# Antibody Fv variants against a Clostridioides acyl carrier protein

An isoleucine near the N-terminus of the target, an acyl carrier protein from Clostridioides, lies within a cluster of antibody side chains, with a row of acidic residues just beyond it. The binder is an Fv with a heavy chain (HC) and a light chain (LC). All structures and binding effects described here come from computation, not experiment.

Target sequence: MSIEEDLHEYILLLMRDILNSHNLIIENTLKISDYGMDSLDYINLITKIEDCYCIELPDEILIDIYKITIDDIFKKVLECINNKL

Starting Fv: VH: QVQLQESGGGLVQPRGSLKLSCAASGFDFRAYHMNWVRQAPGKGLEWVARIRLRPSNYATYYADSVRDRFTISRDDSQSMLYLQMNNLKTEDTGIYYCVRTMPLGMSSYWGQGTTLTVSS VL: DIQLTQSPSSLAVSAGEKVTMNCKSSQNLLDDWSGYNLLAWYRQKPGQSPKLLIYWASTRASGVPDRFTGSGSGTDFTLTISSVQAEDLAVYYCKQEGYVSTFGGGTKLEIK

The two are predicted to dock like this:
């Protein structure tokens, strides 16, 4: 099992569900707003990720959906998981 | 309330076939990896198979002891997990548990099990 | 498949005593990306389904008492019960969480 693969699988599941888009493909360099997510959708995504992995993501990840990319989310989630012992 | 209810166990002759079912309720079935784990009478636990989520095209994995004989599948619309078992052997006898696991292995929830007996 | 060897196969202790049991893996269980060891501990009480106690080698699952401690890394792992209680009578299994998962053979704990 790869923790990285499980994270990708789970985030893709969450985004497809939130956006009601069954064929969504994550492009790590696209911004959250490029998927049509509004701020409430984004907060919902972040909350689900935090609950799933028992982590607390930093406030900087909660900034403008027109600036945050999927890659930014992955990096922060990975940092929080990697720093958890 | 989370529930996993296995069914379909019974008595089967060697080289026979049987399909197990697991009905899930009380949680979002789509968000969890699903597993079968078995336990022969008086013996330890043996993991049998796992099926991942839709984004991985429901990728499946099997223990060596059952590869090519058993097929795990899921129906997310009905919240059902299945195990098709073919070419059964006496060593397949045991209790079969339906097991829900979170991605990353951070939690697990086990059903009560259904009993398979393979005997001539 | 990855082999997990548990020791001892059984032991008996008095209530209040400390118990240590071991699990050795044929392969390194460290997930390089996360830094977590993908090893879990399960408890199966007589007549019951197994219950997850520890995941990622050392993290207690929700609702698991503090007396249960997981430790170790790489190929060598330990479950410790700091003060055994009567309800701890069970068989304890380690499990590795690879694509193909495996359980150890179990350690049976009896209370004298």

Numbering runs sequentially along each chain, not by an antibody scheme. Binder residues are marked HC or LC, and unmarked residues belong to the target. At the start, LC CDR1 surrounds that isoleucine, I3. HC CDR2 meets D6, E9, L12 and L13, while HC CDR3 reaches I3, D6, C52 and Y53. Each mutant is built on the current lead, initially the starting Fv, and compared with it.

## HC R54->E / HC M106->I

HC R54 in CDR2 places its positive charge near the target's R16, and HC M106 in CDR3 rests on Y53. The mutant is expected to enhance affinity and becomes the current lead. HC E54 forms a salt bridge with R16, and HC I106 touches both Y53 and I81. Elsewhere, LC W56 reaches N82 and LC E97 makes a backbone hydrogen bond with M1. Turning repulsion into attraction plausibly helps, although neither edit is tested alone.

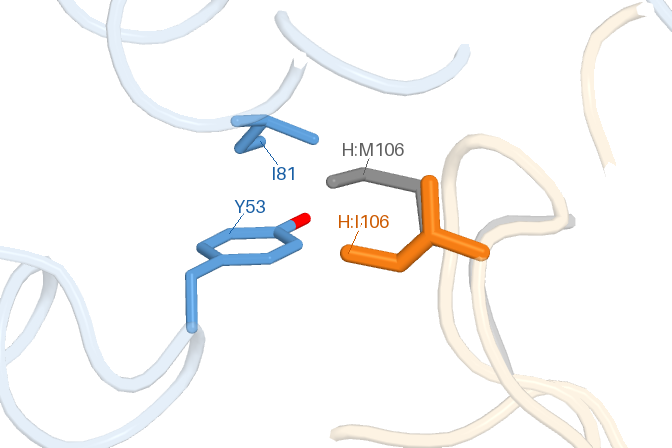
HC M106->I near Y53 and I81, with the old binder laid onto the new pose; the old side chain is gray, the new one orange and the target's residues blue. Each close-up shows one of several predicted models, with close polar atoms joined by dashes; some don't hold up in repeat predictions, and the text doesn't count them.

## LC W33->N / LC L38->F

In CDR1, LC W33 covers I3, E4, L7, F74 and L78 and hydrogen-bonds to E4, while LC L38 touches M1 and I3. A large reduction in affinity is expected, and the complex cannot be modelled reliably. Asparagine is probably too small and polar for this hydrophobic patch, and phenylalanine may add crowding.

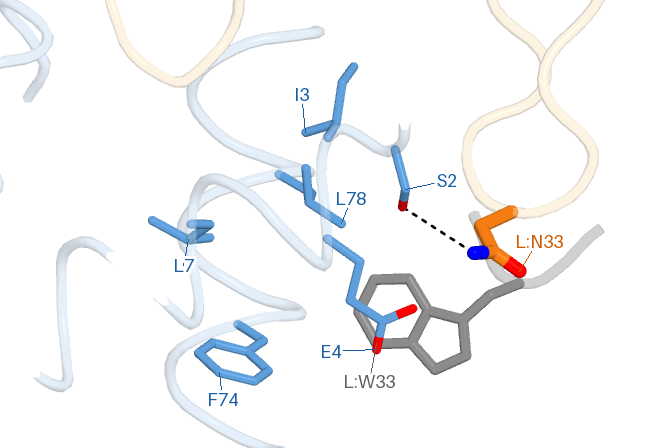
LC W33->N with S2, I3, E4, L7, F74 and L78.

## LC Y36->V / LC W56->H

LC Y36 in CDR1 contacts I3 and N82, and LC W56 in CDR2 contacts both of these and I81. Affinity is expected to stay about the same, so the current lead stands. LC V36 keeps only I3, and LC H56 merely grazes its partners, suggesting that the large rings here contribute little.

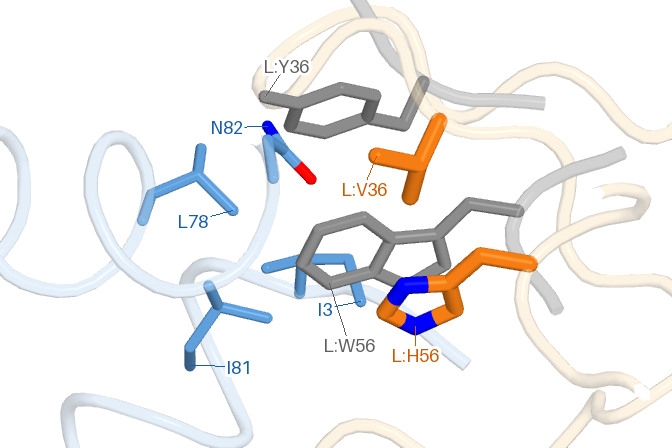
LC W56->H and LC Y36->V with I3, L78, I81 and N82.

## HC A31->I / HC L53->I

HC A31 in CDR1 only brushes Y10 and L13. HC L53 in CDR2 lies against E9 and makes a backbone hydrogen bond with it. The pair is expected to leave affinity essentially unchanged and is not kept. HC I31 meets Y10, and HC I53 adds L13 while retaining the bond. These gains may be offset by HC S56 losing its packing against E9.

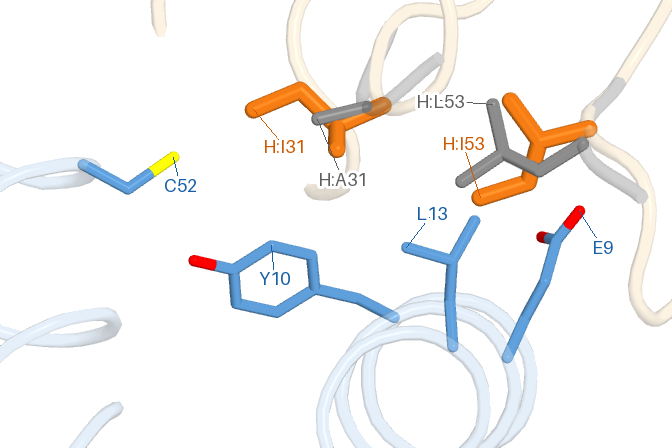
HC L53->I and HC A31->I with E9, Y10, L13 and C52.

## LC D31->W / LC Y55->F

LC D31 in CDR1 sits against I3, while the framework residue LC Y55 has only a glancing contact with I81. These edits are expected to reduce affinity sharply. No dependable pose emerges, so contacts cannot explain the result, though a tryptophan may not fit in the already crowded space around I3.

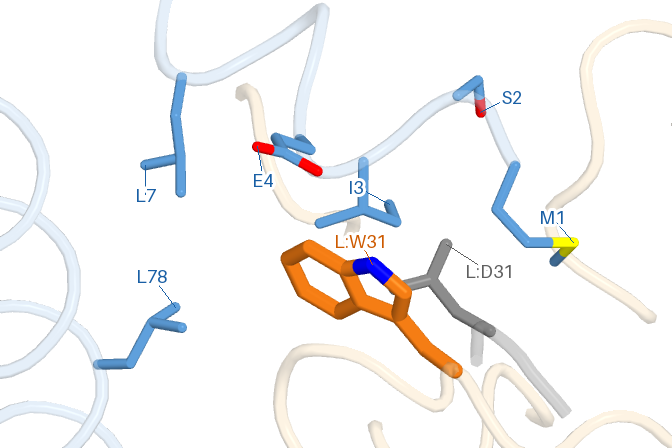
LC D31->W with M1, S2, I3, E4, L7 and L78.

## HC E54->W / HC I106->Y

HC E54 pairs with R16, and HC I106 lies on Y53 and I81. With aromatics at both positions, expected affinity falls steeply and the binding geometry becomes uncertain. Tryptophan cannot make the salt bridge, and either ring might be too bulky for its place.

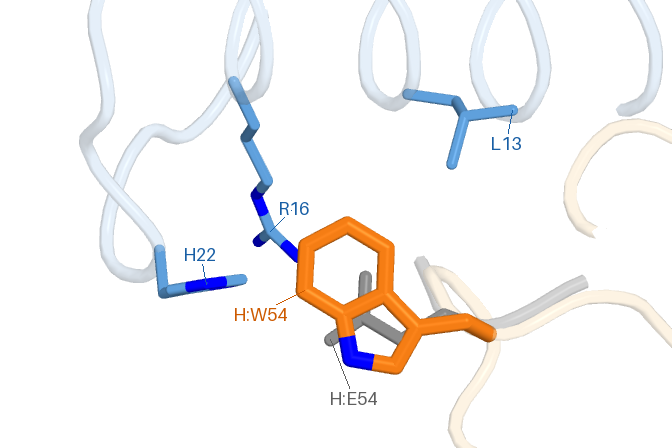
HC E54->W with L13, R16 and H22, the mutant laid onto the earlier design's pose.

## HC I106->R / LC E97->D

HC I106 contacts Y53 and I81, and LC E97 in CDR3 shares a backbone hydrogen bond with M1. This mutant is expected to reduce affinity. HC R106 keeps both contacts and bonds to the Y53 backbone, while LC D97 touches M1 without the hydrogen bond. That loss, or the cost of placing a charge against nonpolar surface, may outweigh the new bond.

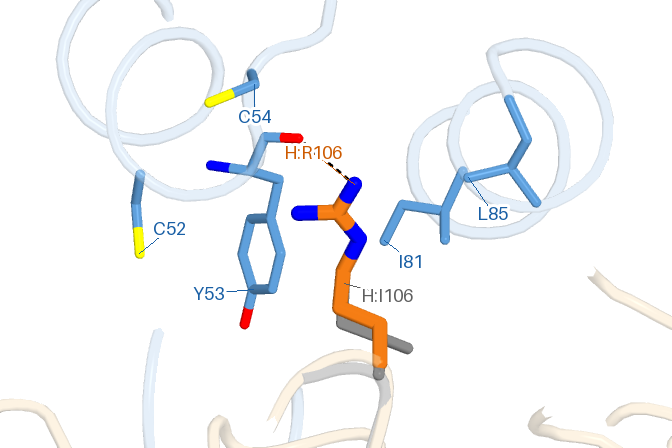
HC I106->R with C52, Y53, C54, I81 and L85.

## HC S56->L / HC P103->F

HC S56 in CDR2 hydrogen-bonds to E9, and HC P103 in CDR3 rests on D6. Replacing them is expected to reduce affinity greatly. HC L56 touches E5 and E9 but cannot supply the hydroxyl bond. HC F103 spreads over D6, L7, Y53 and I81, while HC L104 loses L7 and Y53, and LC E97 loses its bond to M1. The ring appears to displace its neighbour, so added contact need not be a gain.

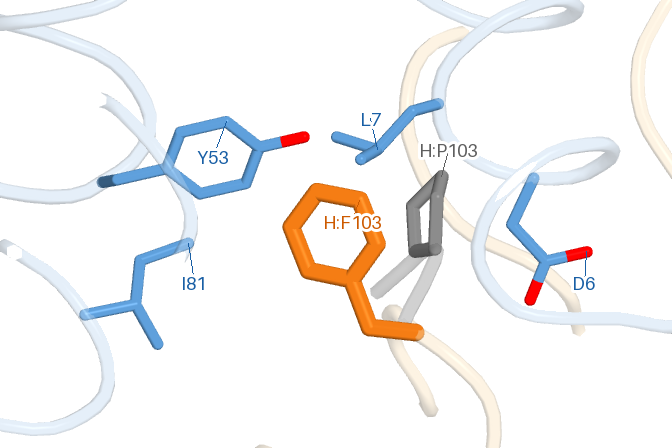
HC P103->F with D6, L7, Y53 and I81.

## HC I106->L / LC Y99->H

HC I106 lies on Y53 and I81. LC Y99 in CDR3 touches M1, E5 and D6 and hydrogen-bonds to D6 and the S2 backbone. No appreciable change in affinity is expected, and the edits are set aside. HC L106 preserves both contacts, while LC H99 trades the tyrosine's interactions for a hydrogen bond to E5. A polar ring may be enough beside these acids.

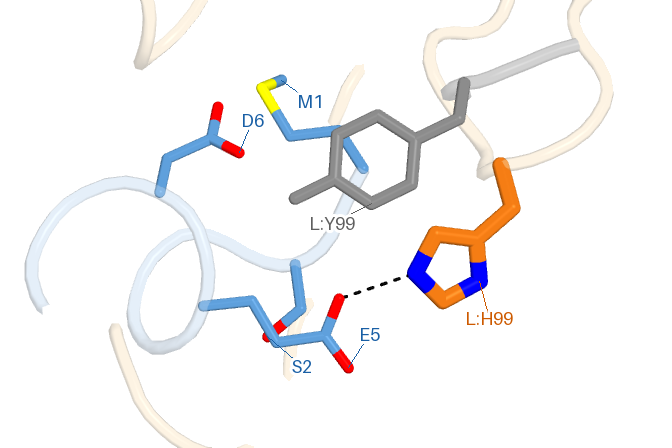
LC Y99->H with M1, S2, E5 and D6.

## LC W33->N / LC Y55->I

LC W33 spans I3, E4, L7, F74 and L78, whereas LC Y55 only skims I81. Expected affinity is reduced. LC N33 scarcely reaches S2 and E4, and LC I55 makes no lasting contact. HC I106 also loses I81, although LC T59 gains L85. Uncovering the hydrophobic patch is the likeliest cost.

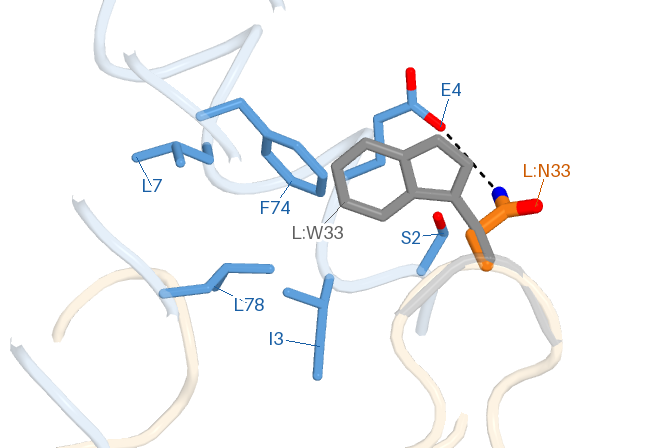
LC W33->N with S2, I3, E4, L7, F74 and L78.

## LC W33->F / LC S34->T

LC W33 covers the same patch and bonds to E4, and the adjacent LC S34 touches I3. The combination is expected to reduce affinity severely, with no trustworthy pose from which to read contacts. Phenylalanine is smaller than tryptophan and lacks its hydrogen-bond donor, and threonine's extra methyl could disturb the loop.

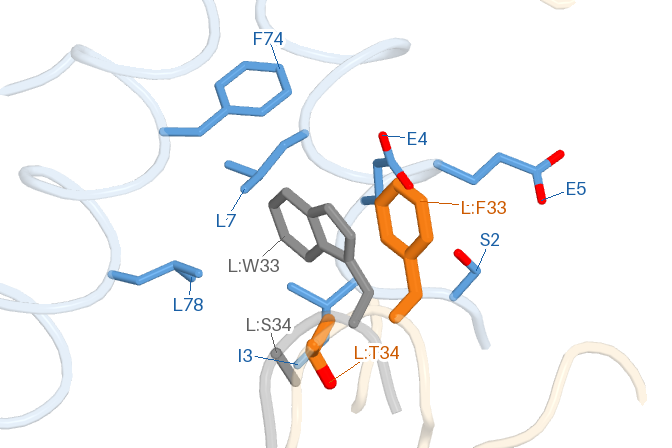
LC W33->F and LC S34->T with S2, I3, E4, E5, L7, F74 and L78, the mutant laid onto the earlier design's pose.

## LC S34->N / LC Y99->F

LC S34 contacts I3, and LC Y99 hydrogen-bonds to S2 and D6 while touching M1 and E5. A reduction in affinity is expected. LC N34 retains I3, and HC R52 gains a bond to the E5 backbone, but LC F99 keeps only its packing on M1 and E5. Since histidine is tolerated here, the missing polar group is a plausible cause.

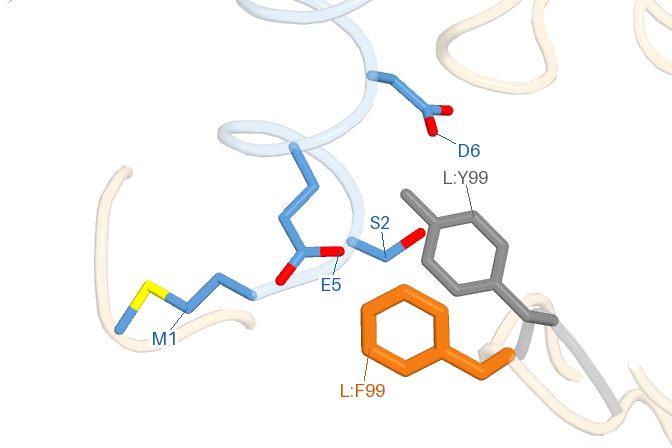
LC Y99->F with M1, S2, E5 and D6.

## HC R52->V / LC D31->S

HC R52 in CDR2 forms salt bridges with E5 and E9, and LC D31 abuts I3. For this mutant, expected affinity drops sharply and the antibody's placement is unresolved. Valine would leave the acids without their positive partner, though the serine may also contribute.

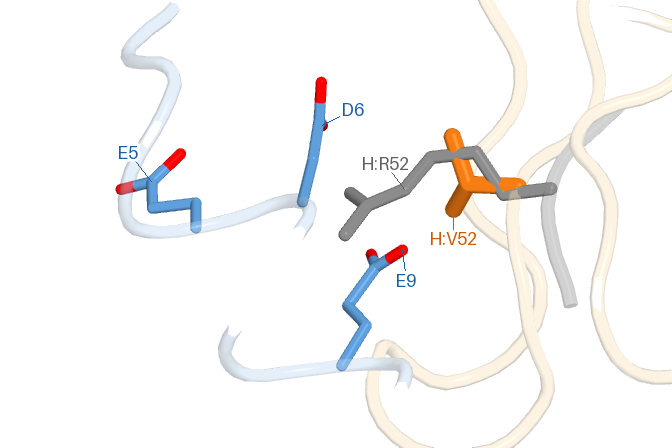
HC R52->V with E5, D6 and E9.

## HC E54->T / LC G98->K

HC E54 is paired with R16, and LC G98 in CDR3 makes slight contact with M1. The edits are expected to reduce affinity substantially. HC T54 only grazes L13 and R16. LC K98 takes over the backbone bond to M1 from LC E97, and HC R52 and HC Y61 now touch M1 in place of LC L38. Both the lost salt bridge and this rearrangement may be costly.

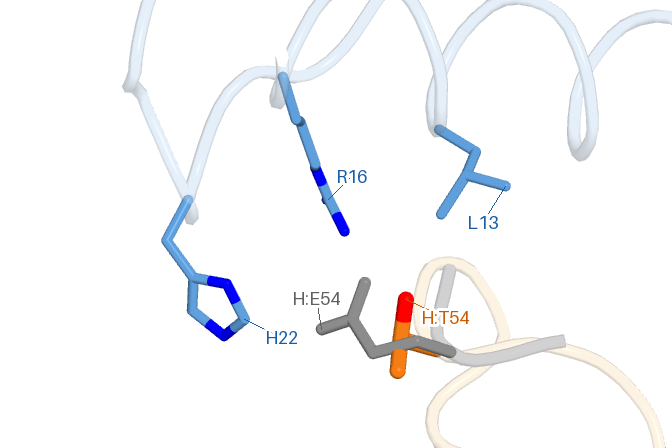
HC E54->T with L13, R16 and H22.

## HC G105->A / LC T59->R

HC G105 in CDR3 just reaches M1, and LC T59 in CDR2 hydrogen-bonds to N82. Together the edits are expected to enhance affinity, making this mutant the current lead. LC R59 lies along N82 and bonds to its backbone, HC A105 lightly touches M1 and D6, and LC D31 gains a bond to the I3 backbone. Arginine may suit the C-terminal end of the target helix, and alanine may steady the loop, but their shares cannot be separated.

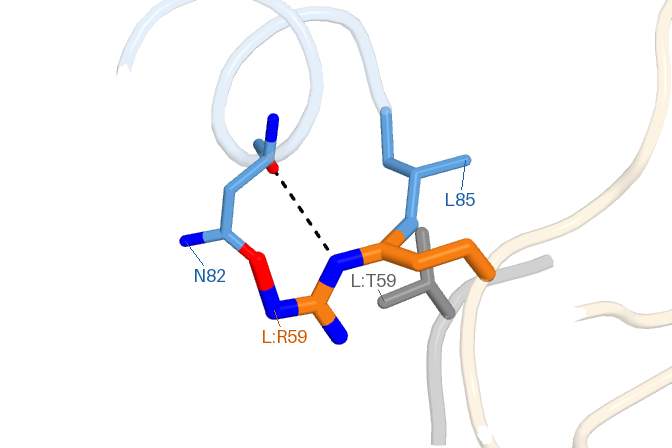
LC T59->R with N82 and L85.

## HC M102->I / HC L104->R

In CDR3, HC M102 rests on C52 and Y53. HC L104 contacts I3, D6, L7 and Y53 and makes a backbone hydrogen bond with D6. A major reduction in affinity is expected. HC I102 keeps both partners, but HC R104 shifts toward M1 and S2, forming a salt bridge with D6 and leaving L7 and Y53. HC P103 also loses its backbone bond to Y53. The ion pair and scattered new contacts apparently cannot replace the leucine's fit.

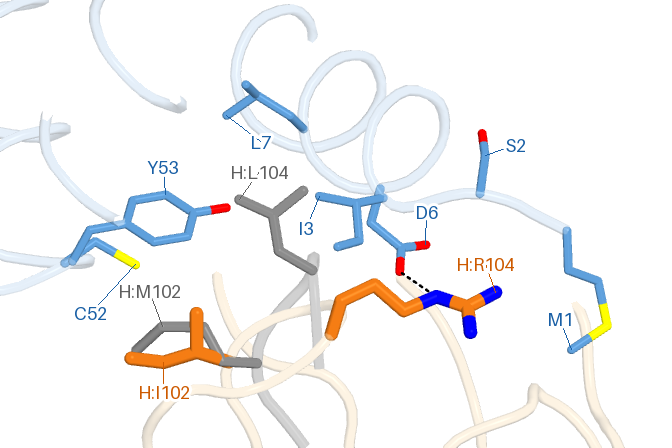
HC L104->R and HC M102->I with M1, S2, I3, D6, L7, C52 and Y53.

## HC L53->E / HC L104->V

HC L53 lies against E9 with a backbone hydrogen bond, and HC L104 sits among I3, D6, L7 and Y53. This pair is expected to reduce affinity markedly. HC V104 keeps most of the leucine's contacts, but HC E53 puts a negative charge beside E9, which loses its hydrogen bonds to HC H33, HC S56 and the HC 53 backbone. Repulsion probably disrupts this network.

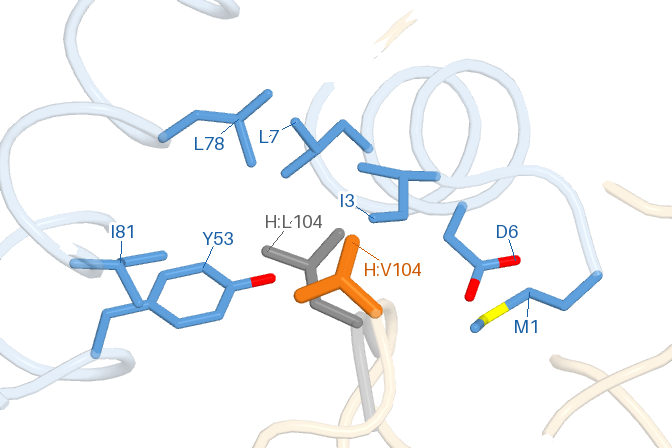
HC L104->V with M1, I3, D6, L7, Y53, L78 and I81.

## HC R52->T / LC W33->F

HC R52 now forms salt bridges with D6 and E9, and LC W33 still covers its patch and bonds to E4. Affinity is expected to fall far below that of the current lead. HC T52 hardly reaches E9, and LC F33 keeps I3, E4, F74 and L78 but loses L7 and the hydrogen bond. Either loss could matter, as other mutants at both positions also fare poorly.

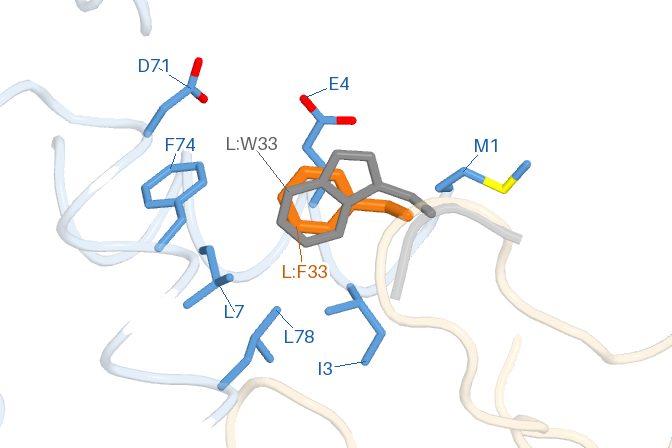
LC W33->F with M1, I3, E4, L7, D71, F74 and L78.

## The resulting design

The best design carries HC R54->E / HC G105->A / HC M106->I / LC T59->R. It is expected to enhance affinity greatly over the starting Fv, and its interface is modelled with confidence.

Final Fv: VH: QVQLQESGGGLVQPRGSLKLSCAASGFDFRAYHMNWVRQAPGKGLEWVARIRLEPSNYATYYADSVRDRFTISRDDSQSMLYLQMNNLKTEDTGIYYCVRTMPLAISSYWGQGTTLTVSS VL: DIQLTQSPSSLAVSAGEKVTMNCKSSQNLLDDWSGYNLLAWYRQKPGQSPKLLIYWASRRASGVPDRFTGSGSGTDFTLTISSVQAEDLAVYYCKQEGYVSTFGGGTKLEIK

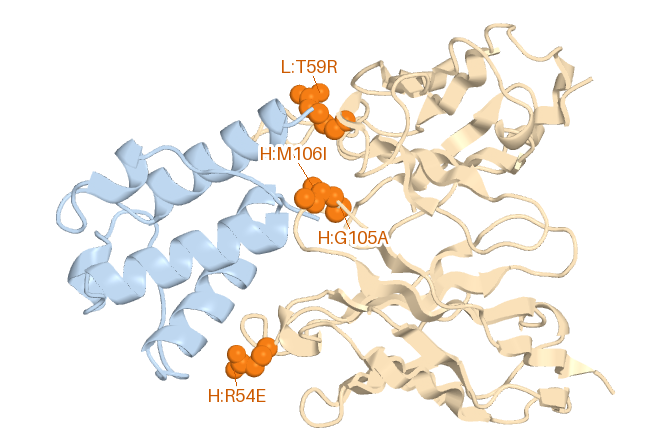
The whole final complex, with the target pale blue, the binder pale orange and side chains that differ from the start as orange spheres.

## What the target favors

Because every mutant pairs two edits, individual preferences are inferences. The predictions favor hydrophobic cover around I3 and L7: tryptophan at LC 33, reaching F74 and L78 and bonding to E4, and leucine at HC 104, reaching Y53. A medium aliphatic residue, isoleucine or leucine, suits HC 106.

Along the charged helix, they favor arginine at HC 52 for D6 and E9, hydrogen-bond donors at HC 33 and HC 56 for E9, and glutamate at HC 54 opposite R16. HC R30 pairs with D17 but is untested. A polar ring suits LC 99, and arginine at LC 59 beside N82 is favored together with alanine at HC 105. LC 36, LC 56 and HC 31 appear more tolerant.

The predictions argue against shrinking LC W33 or HC R52, placing an acid beside E9, putting arginine at HC 104 or HC 106, and introducing large aromatics at LC 31 or HC 103, even where such edits add contacts.